# Fitting a nanobody to a YlbF family regulator

A single tryptophan, the only one in the target sequence, lies among the helices of this binding site on a YlbF family regulator. The binder is a nanobody, with three loops (CDR1, CDR2 and CDR3) on a supporting framework.

Target: MDQLHQLSGELQRNHTMLASATNFIQAQTMRKRVDELTAEQSRLMDELVELYPDAEARDRYRALSSRIEELQKQIKTSQDIQELRELEGKIESTVGEWVHHFQSMVAALMGAPPPQNA

Starting nanobody: QVQLVESGGGSVQAGGSLRLSCAASGSIYSFDAFGWFRQAPGKEREGVAALHTWDENAYYANSVKGRFTVSLDNAKNTVYLQMNSLKPEDTALYYCAARGPRNFGAALGRRYDYWGQGTQVTVSA

Predicted structure:
Amino acid sequence: MDQLHQLSGELQRNHTMLASATNFIQAQTMRKRVDELTAEQSRLMDELVELYPDAEARDRYRALSSRIEELQKQIKTSQDIQELRELEGKIESTVGEWVHHFQSMVAALMGAPPPQNA
Amino acid sequence: QVQLVESGGGSVQAGGSLRLSCAASGSIYSFDAFGWFRQAPGKEREGVAALHTWDENAYYANSVKGRFTVSLDNAKNTVYLQMNSLKPEDTALYYCAARGPRNFGAALGRRYDYWGQGTQVTVSA
């Protein structure tokens, strides 16, 4: 948890720095750093999920993660703006479910009440 | 604070061409997408083209595919919409819009957050 909170803070700071970039090379460097931090965050989330005792909950986390990846691939191969908007809506909804499910699993590991549903 | 300013609108005859420009006051690479939208009188605003900034993947409405091209120019910090083979039904107020990068765990359902004031395109028969 502490590592994930630190990564979230660092990601927010780097997104802010990216928004203030004044040239392409600076923006490219900041984007690379954001990508690296996102990958590390995902790895830590996966590690925490493996500690959760219920296999069905772990499998739902993985299914949601795989669905997000599939939607991202569909976005990259689309050339249609209506399809893009539909896929973006689906990815946002799926990310919401994924985050909520992850937060519930972490809350249960820490002995806290689960977060409220969106 | 980022501002978007469109230019390049005007009147042309059917079959003509126009290039719209969208100049951003901040770096365009701080956004994950740009979009071109249009609204004709009495109609709902519709998406015309979108561009993902980093891979420059482009997306179009069926009504403009093959005629319109969205692009960006890092040296000028500007997004363009090249409109060829214009038709009277392309007559509309055209808006440039931008969407900031999404952070994991941030607010979901983000839309285009920054909008220009629009530039008029009029295509006469």

Every verdict on binding comes from a computed assessment of a modelled structure, and nothing is measured. Each trial modifies the current lead, the best design so far. Numbering runs sequentially along each chain and follows no antibody scheme.

## Trial 1: p.His52Phe

Q: The binder's His52, in CDR2, grazes target Ile75, Leu84 and Glu88. What happens with phenylalanine here?

A: The variant is predicted to bind worse and is dropped. It has no reliable pose to inspect, but a nonpolar ring may be a poor neighbour for the target's charged Glu88.

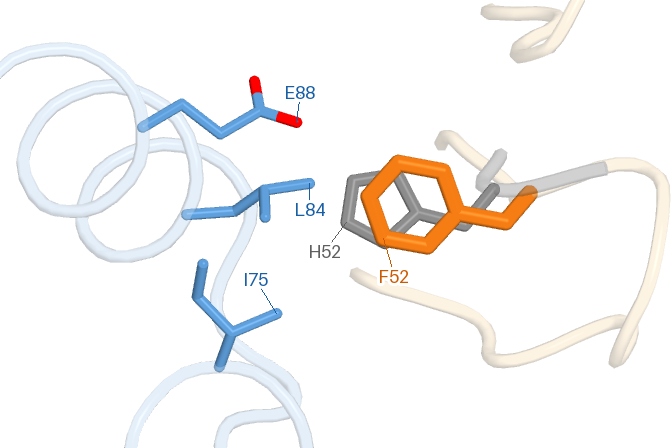
p.His52Phe beside target Ile75, Leu84 and Glu88, with the old side chain gray, the new one orange and target residues blue. In every panel, a dashed line is a polar contact in that particular model; the text counts only contacts that most of the models share.

## Trial 2: p.Tyr29Phe

Q: In CDR1, Tyr29 rests against target Phe24 and Ala27. Does removing its hydroxyl matter?

A: Predicted binding is about the same, so tyrosine stays. Phenylalanine keeps both contacts and adds target Ala21 and Asn23, suggesting that the hydroxyl contributes little.

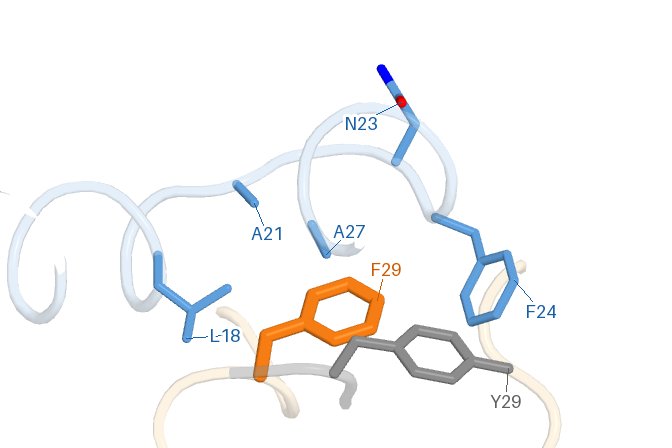
p.Tyr29Phe with target Ala21, Asn23, Phe24 and Ala27.

## Trial 3: p.Ser30Ala

Q: Next along CDR1, Ser30 touches target Leu18 and Ala19. How does alanine compare?

A: It brings a predicted gain and joins the current lead. Ala30 keeps only the Ala19 contact, but binder Ser27 gains a backbone hydrogen bond with target Ala21 and contact with Asn23, while binder Trp54 reaches target Phe24. A methyl group may suit this nonpolar patch and help the loop settle.

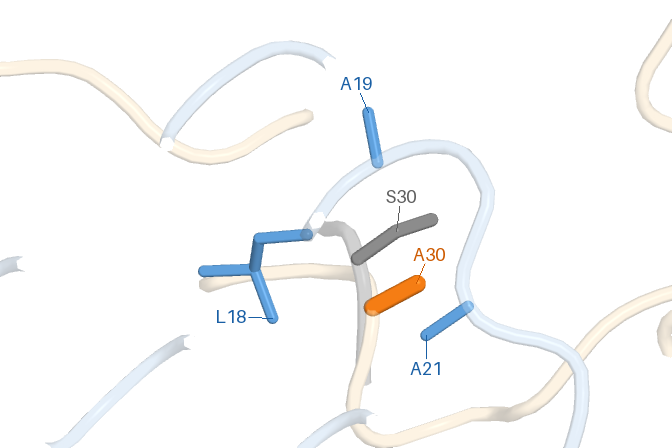
p.Ser30Ala with target Leu18, Ala19 and Ala21.

## Trial 4: p.Tyr29Asn and p.Gly105Ala

Q: Binder Tyr29 leans on target Phe24, while Gly105 in CDR3 has no steady partner. What do asparagine and alanine do in their places?

A: The pair gives a predicted loss and is discarded. Asn29 still meets Phe24 and its backbone bonds to target Arg31, while Ala105 brushes target Gln41 and Trp98. However, binder Trp54 loses its packing against target Phe24, Gln28 and Arg31, which may outweigh the additions.

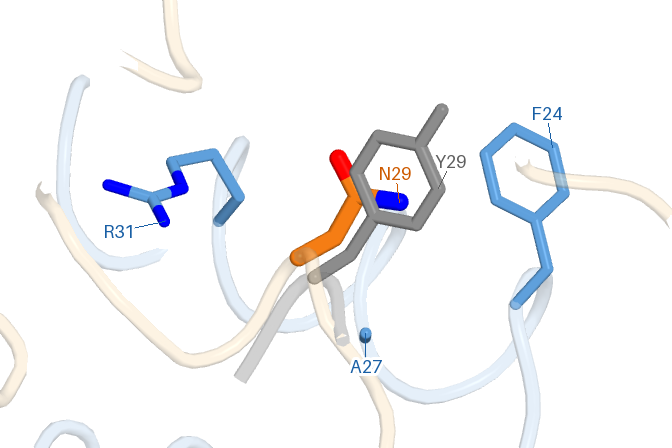
p.Tyr29Asn with target Phe24, Ala27 and Arg31.

## Trial 5: p.Trp54Asp and p.Phe104Leu

Q: CDR2's Trp54 contacts target Phe24, Ala27, Gln28 and Arg31, and CDR3's Phe104 contacts target Thr38, Gln41, Met45 and Trp98. What if both aromatics are replaced?

A: Predicted binding hardly changes, and the current lead stands. Asp54 only skims target Arg31, and Leu104 lightly touches target Leu11 and His15. Binder Tyr29 picks up target Gln28 and Arg31, perhaps compensating.

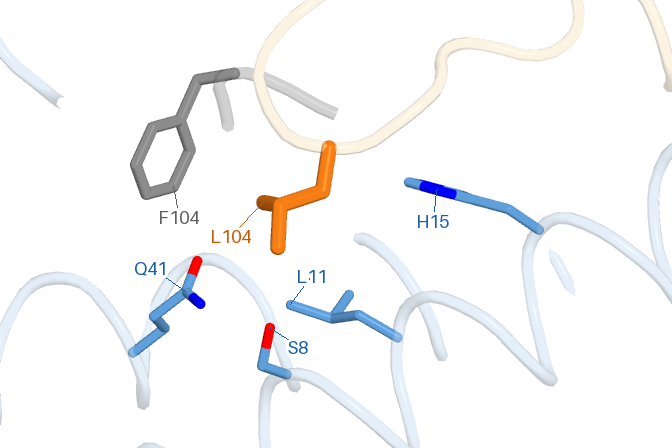
p.Phe104Leu near target Leu11, His15 and Gln41, with the old binder laid onto the new pose.

## Trial 6: p.Tyr59Leu, p.Gly105Leu and p.Leu108Ser

Q: CDR2's Tyr59 hydrogen-bonds to the backbone of target Ile75 and nestles among Ile75, Ser78, Gln79, Ile81 and Leu84. In CDR3, Gly105 has no stable contact and Leu108 meets target Ile91 and Val95. What comes of changing all three?

A: This design is predicted to bind far worse and is rejected. No dependable pose emerges. Losing tyrosine's ring and hydrogen bond is a plausible cause, though any of the substitutions could contribute.

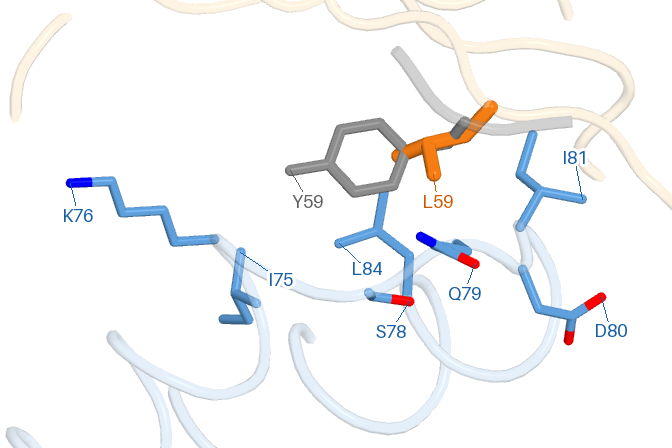
p.Tyr59Leu with target Ile75, Ser78, Gln79, Ile81 and Leu84.

## Trial 7: p.Pro101Leu

Q: Pro101 in CDR3 sits against target Leu18 and Ala19. How does the more flexible leucine fare?

A: The prediction is essentially level, so proline remains. Leu101 touches target His15, Leu18 and Arg31, while binder Asn103 loses its packing against that histidine. Either nonpolar side chain seems acceptable.

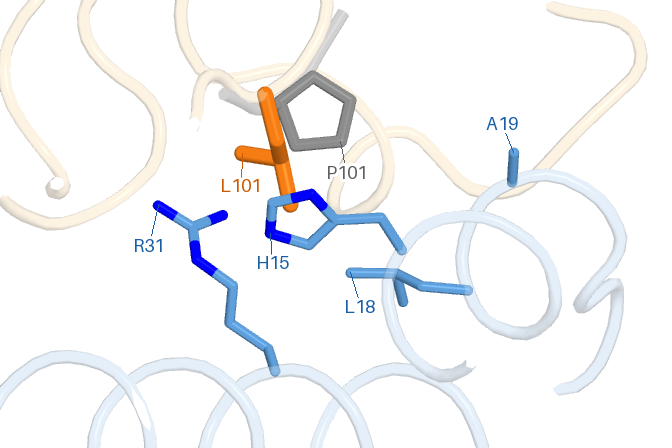
p.Pro101Leu with target His15, Leu18, Ala19 and Arg31.

## Trial 8: p.Tyr59Glu and p.Gly105Thr

Q: Binder Tyr59 lies against the target stretch from Ile75 to Leu84, and binder Gly105 lacks a regular partner. What follows from glutamate and threonine?

A: A large predicted loss follows, and neither is kept. The binder cannot be placed with confidence. A charge among the target's hydrophobic Ile75, Ile81 and Leu84 is probably costly, although this trial does not isolate it.

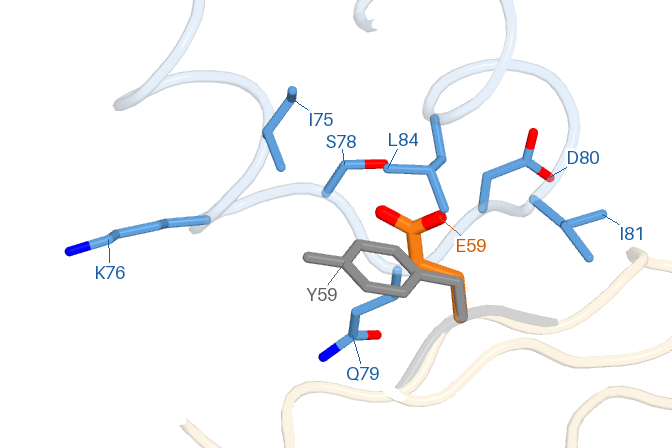
p.Tyr59Glu near target Ile75, Ile81 and Leu84, with the variant laid onto the earlier design's pose.

## Trial 9: p.Ala50Gly and p.Gly105Asp

Q: CDR2's Ala50 touches target Ile81, whereas binder Gly105 makes no lasting contact. What if the first loses its methyl and the second becomes acidic?

A: The result is predicted to bind far worse, leaving the current lead in place. Without a trustworthy pose, lost packing, a looser backbone and an awkward charge all remain possible explanations.

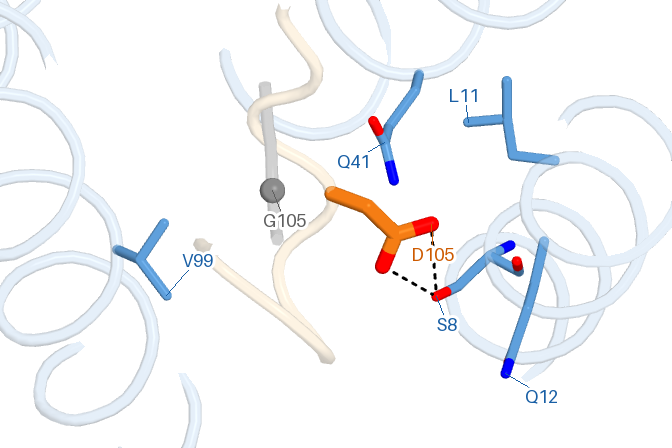
p.Gly105Asp with target Ser8, Leu11, Gln12, Gln41 and Val99.

## Trial 10: p.Ala30Ser and p.Gly105His

Q: Binder Ala30 contacts target Ala19, and binder Gly105 is still unpartnered. How do a return to serine and a new histidine play out?

A: They produce a predicted loss and are set aside. Ser30 keeps Ala19 and His105 reaches target Val99, but binder Ser27 and Trp54 lose packing they gained in trial 3. That fits a preference for alanine at 30, without clearing the histidine.

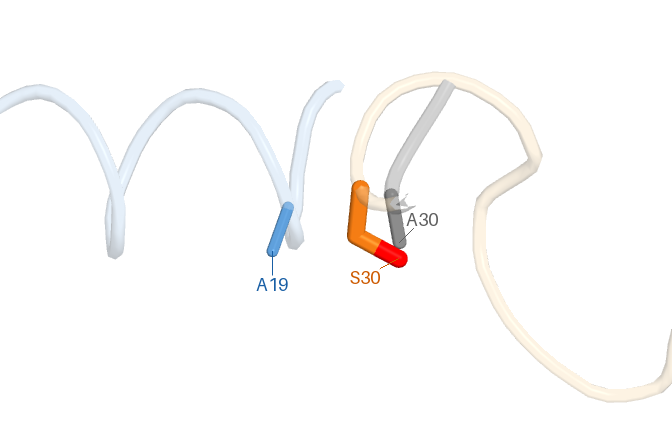
p.Ala30Ser beside target Ala19, with the old binder laid onto the new pose.

## Trial 11: p.Tyr29Ala and p.Asn103Pro

Q: Binder Tyr29 meets target Phe24, while CDR3's Asn103 touches target His15 and bonds to it through the loop's backbone. What do alanine and proline change?

A: The design is predicted to bind better and becomes the current lead. Ala29 retains Phe24 and adds a backbone hydrogen bond to target Arg31, while Pro103 only grazes His15. Binder Asn57 also bonds to the backbone of target Lys76. Proline may stiffen CDR3 and alanine may let CDR1 reseat, but their effects cannot be separated. The Arg31 bond also appears in trial 4, so it guarantees nothing alone.

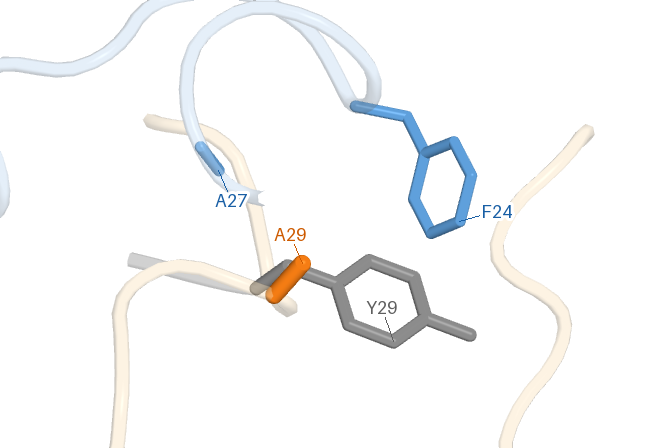
p.Tyr29Ala with target Phe24 and Ala27.

## Trial 12: p.Phe31Trp and p.Pro103His

Q: The backbone of CDR1's Phe31 bonds to target Arg31, and binder Pro103 brushes target His15. What is the effect of larger rings at both positions?

A: Predicted binding worsens, so both are dropped. Trp31 preserves the bond and His103 packs against His15, but the salt bridge from binder Asp32 to target Arg31 disappears. Losing that charge pair may explain part of the decline.

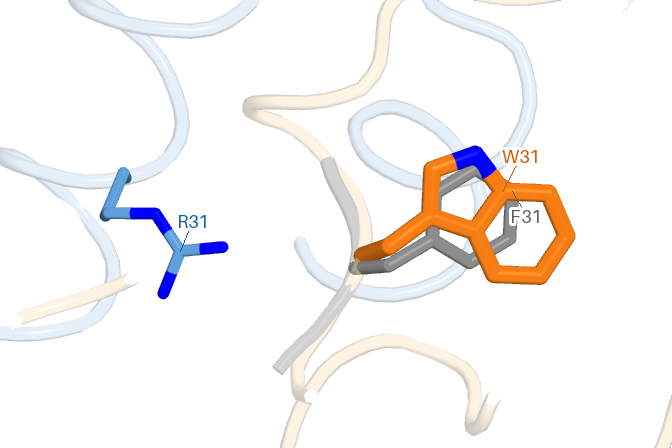
p.Phe31Trp beside target Arg31.

## Trial 13: p.Asn57His

Q: Asn57 in CDR2 hydrogen-bonds to the backbone of target Lys76. Does histidine behave differently?

A: The prediction is a near tie, and asparagine stays. His57 bonds to the backbone of target Ser78 instead, and binder Tyr59 loses its packing against target Ile75. It looks like an even trade.

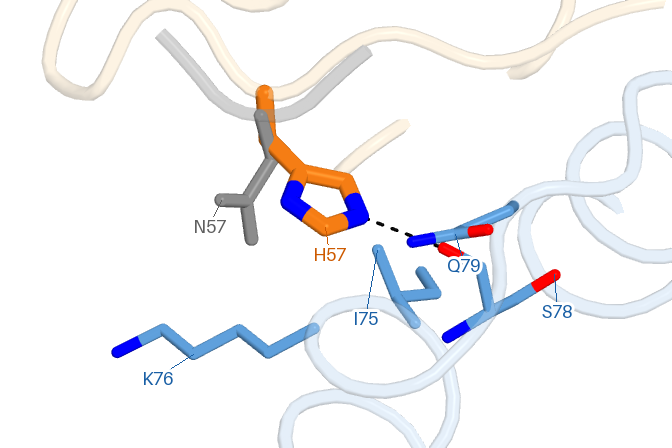
p.Asn57His with target Ile75, Lys76, Ser78 and Gln79.

## Trial 14: p.Thr53Val, p.Asn57His and p.Gly105Thr

Q: In CDR2, Thr53 skims target Arg31 and Asn57 bonds to target Lys76, while CDR3's Gly105 has no firm contact. How do valine, histidine and threonine fare together?

A: They deliver a predicted gain, and all three enter the current lead. His57 bonds to the backbones of both target Lys76 and Ser78, Thr105 rests on target Val99, and Val53 has no steady partner. Binder Phe104 trades target Met45 and Val99 for Ile68. Since histidine alone is neutral, the gain probably needs at least one of its companions.

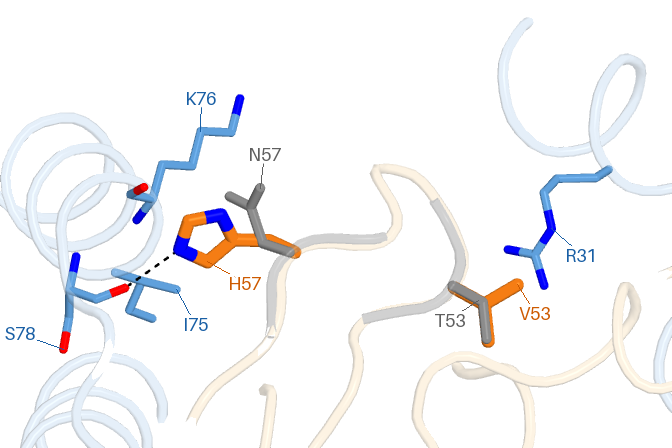
p.Asn57His and p.Thr53Val with target Arg31, Ile75, Lys76 and Ser78.

## Trial 15: p.His52Trp

Q: Binder His52 now hydrogen-bonds to target Glu88. What does tryptophan do here?

A: It is predicted to bind far worse, so histidine stays. Trp52 touches target Ile75 but lacks the Glu88 bond, and binder Ala50 and Thr105 lose target Ile81 and Val99, respectively. Together with trial 1, this suggests a need for a compact, polar side chain.

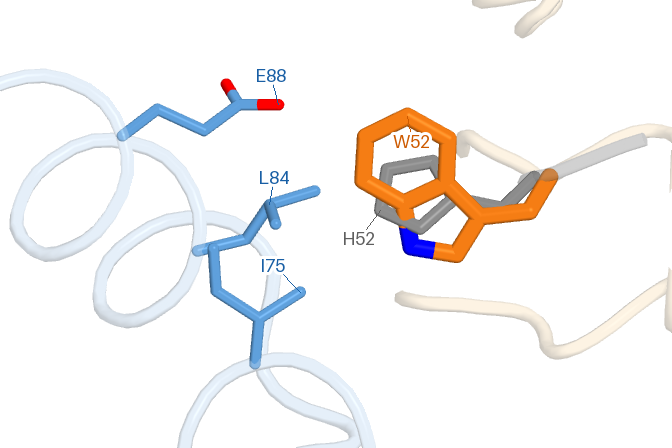
p.His52Trp with target Ile75, Leu84 and Glu88.

## What this target wants from a binder

The best design comes from trial 14 and is predicted to bind far better than the start, with a confidently modelled interface. It carries p.Tyr29Ala, p.Ser30Ala, p.Thr53Val, p.Asn57His, p.Asn103Pro and p.Gly105Thr.

Final nanobody: QVQLVESGGGSVQAGGSLRLSCAASGSIAAFDAFGWFRQAPGKEREGVAALHVWDEHAYYANSVKGRFTVSLDNAKNTVYLQMNSLKPEDTALYYCAARGPRPFTAALGRRYDYWGQGTQVTVSA

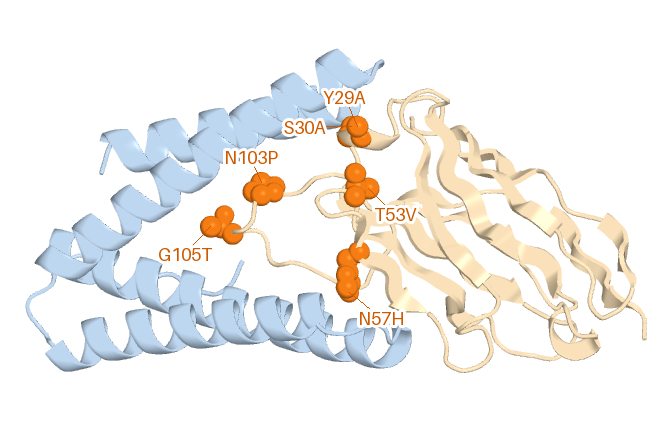
The final complex, with the target pale blue, the binder pale orange and side chains that differ from the start as orange spheres.

In CDR1, the predictions favor small residues at 29 and 30, against target Phe24 and Leu18, though only Ala30 is tested alone. The backbone of binder residues 29 to 31 and the acidic Asp32 together hold target Arg31.

In CDR2, they favor histidine at 52 for target Glu88, a hydrogen-bonding side chain at 57, and Ala50 and Tyr59 against target Ile81. Two untested salt bridges persist from the start: binder Lys65 to target Asp80, and binder Arg99 to target Glu88.

CDR3 supplies packing, with a nonpolar residue at 101 by target Leu18, Pro103 by target His15, Phe104 by target Trp98 and Thr105 by target Val99. Other replacements at 105 appear only in losing combinations, so their own effects are unknown.

The predictions argue against larger hydrophobic rings at binder position 52, serine at 30, and combinations that remove Tyr59 or Ala50 or break the Asp32 salt bridge.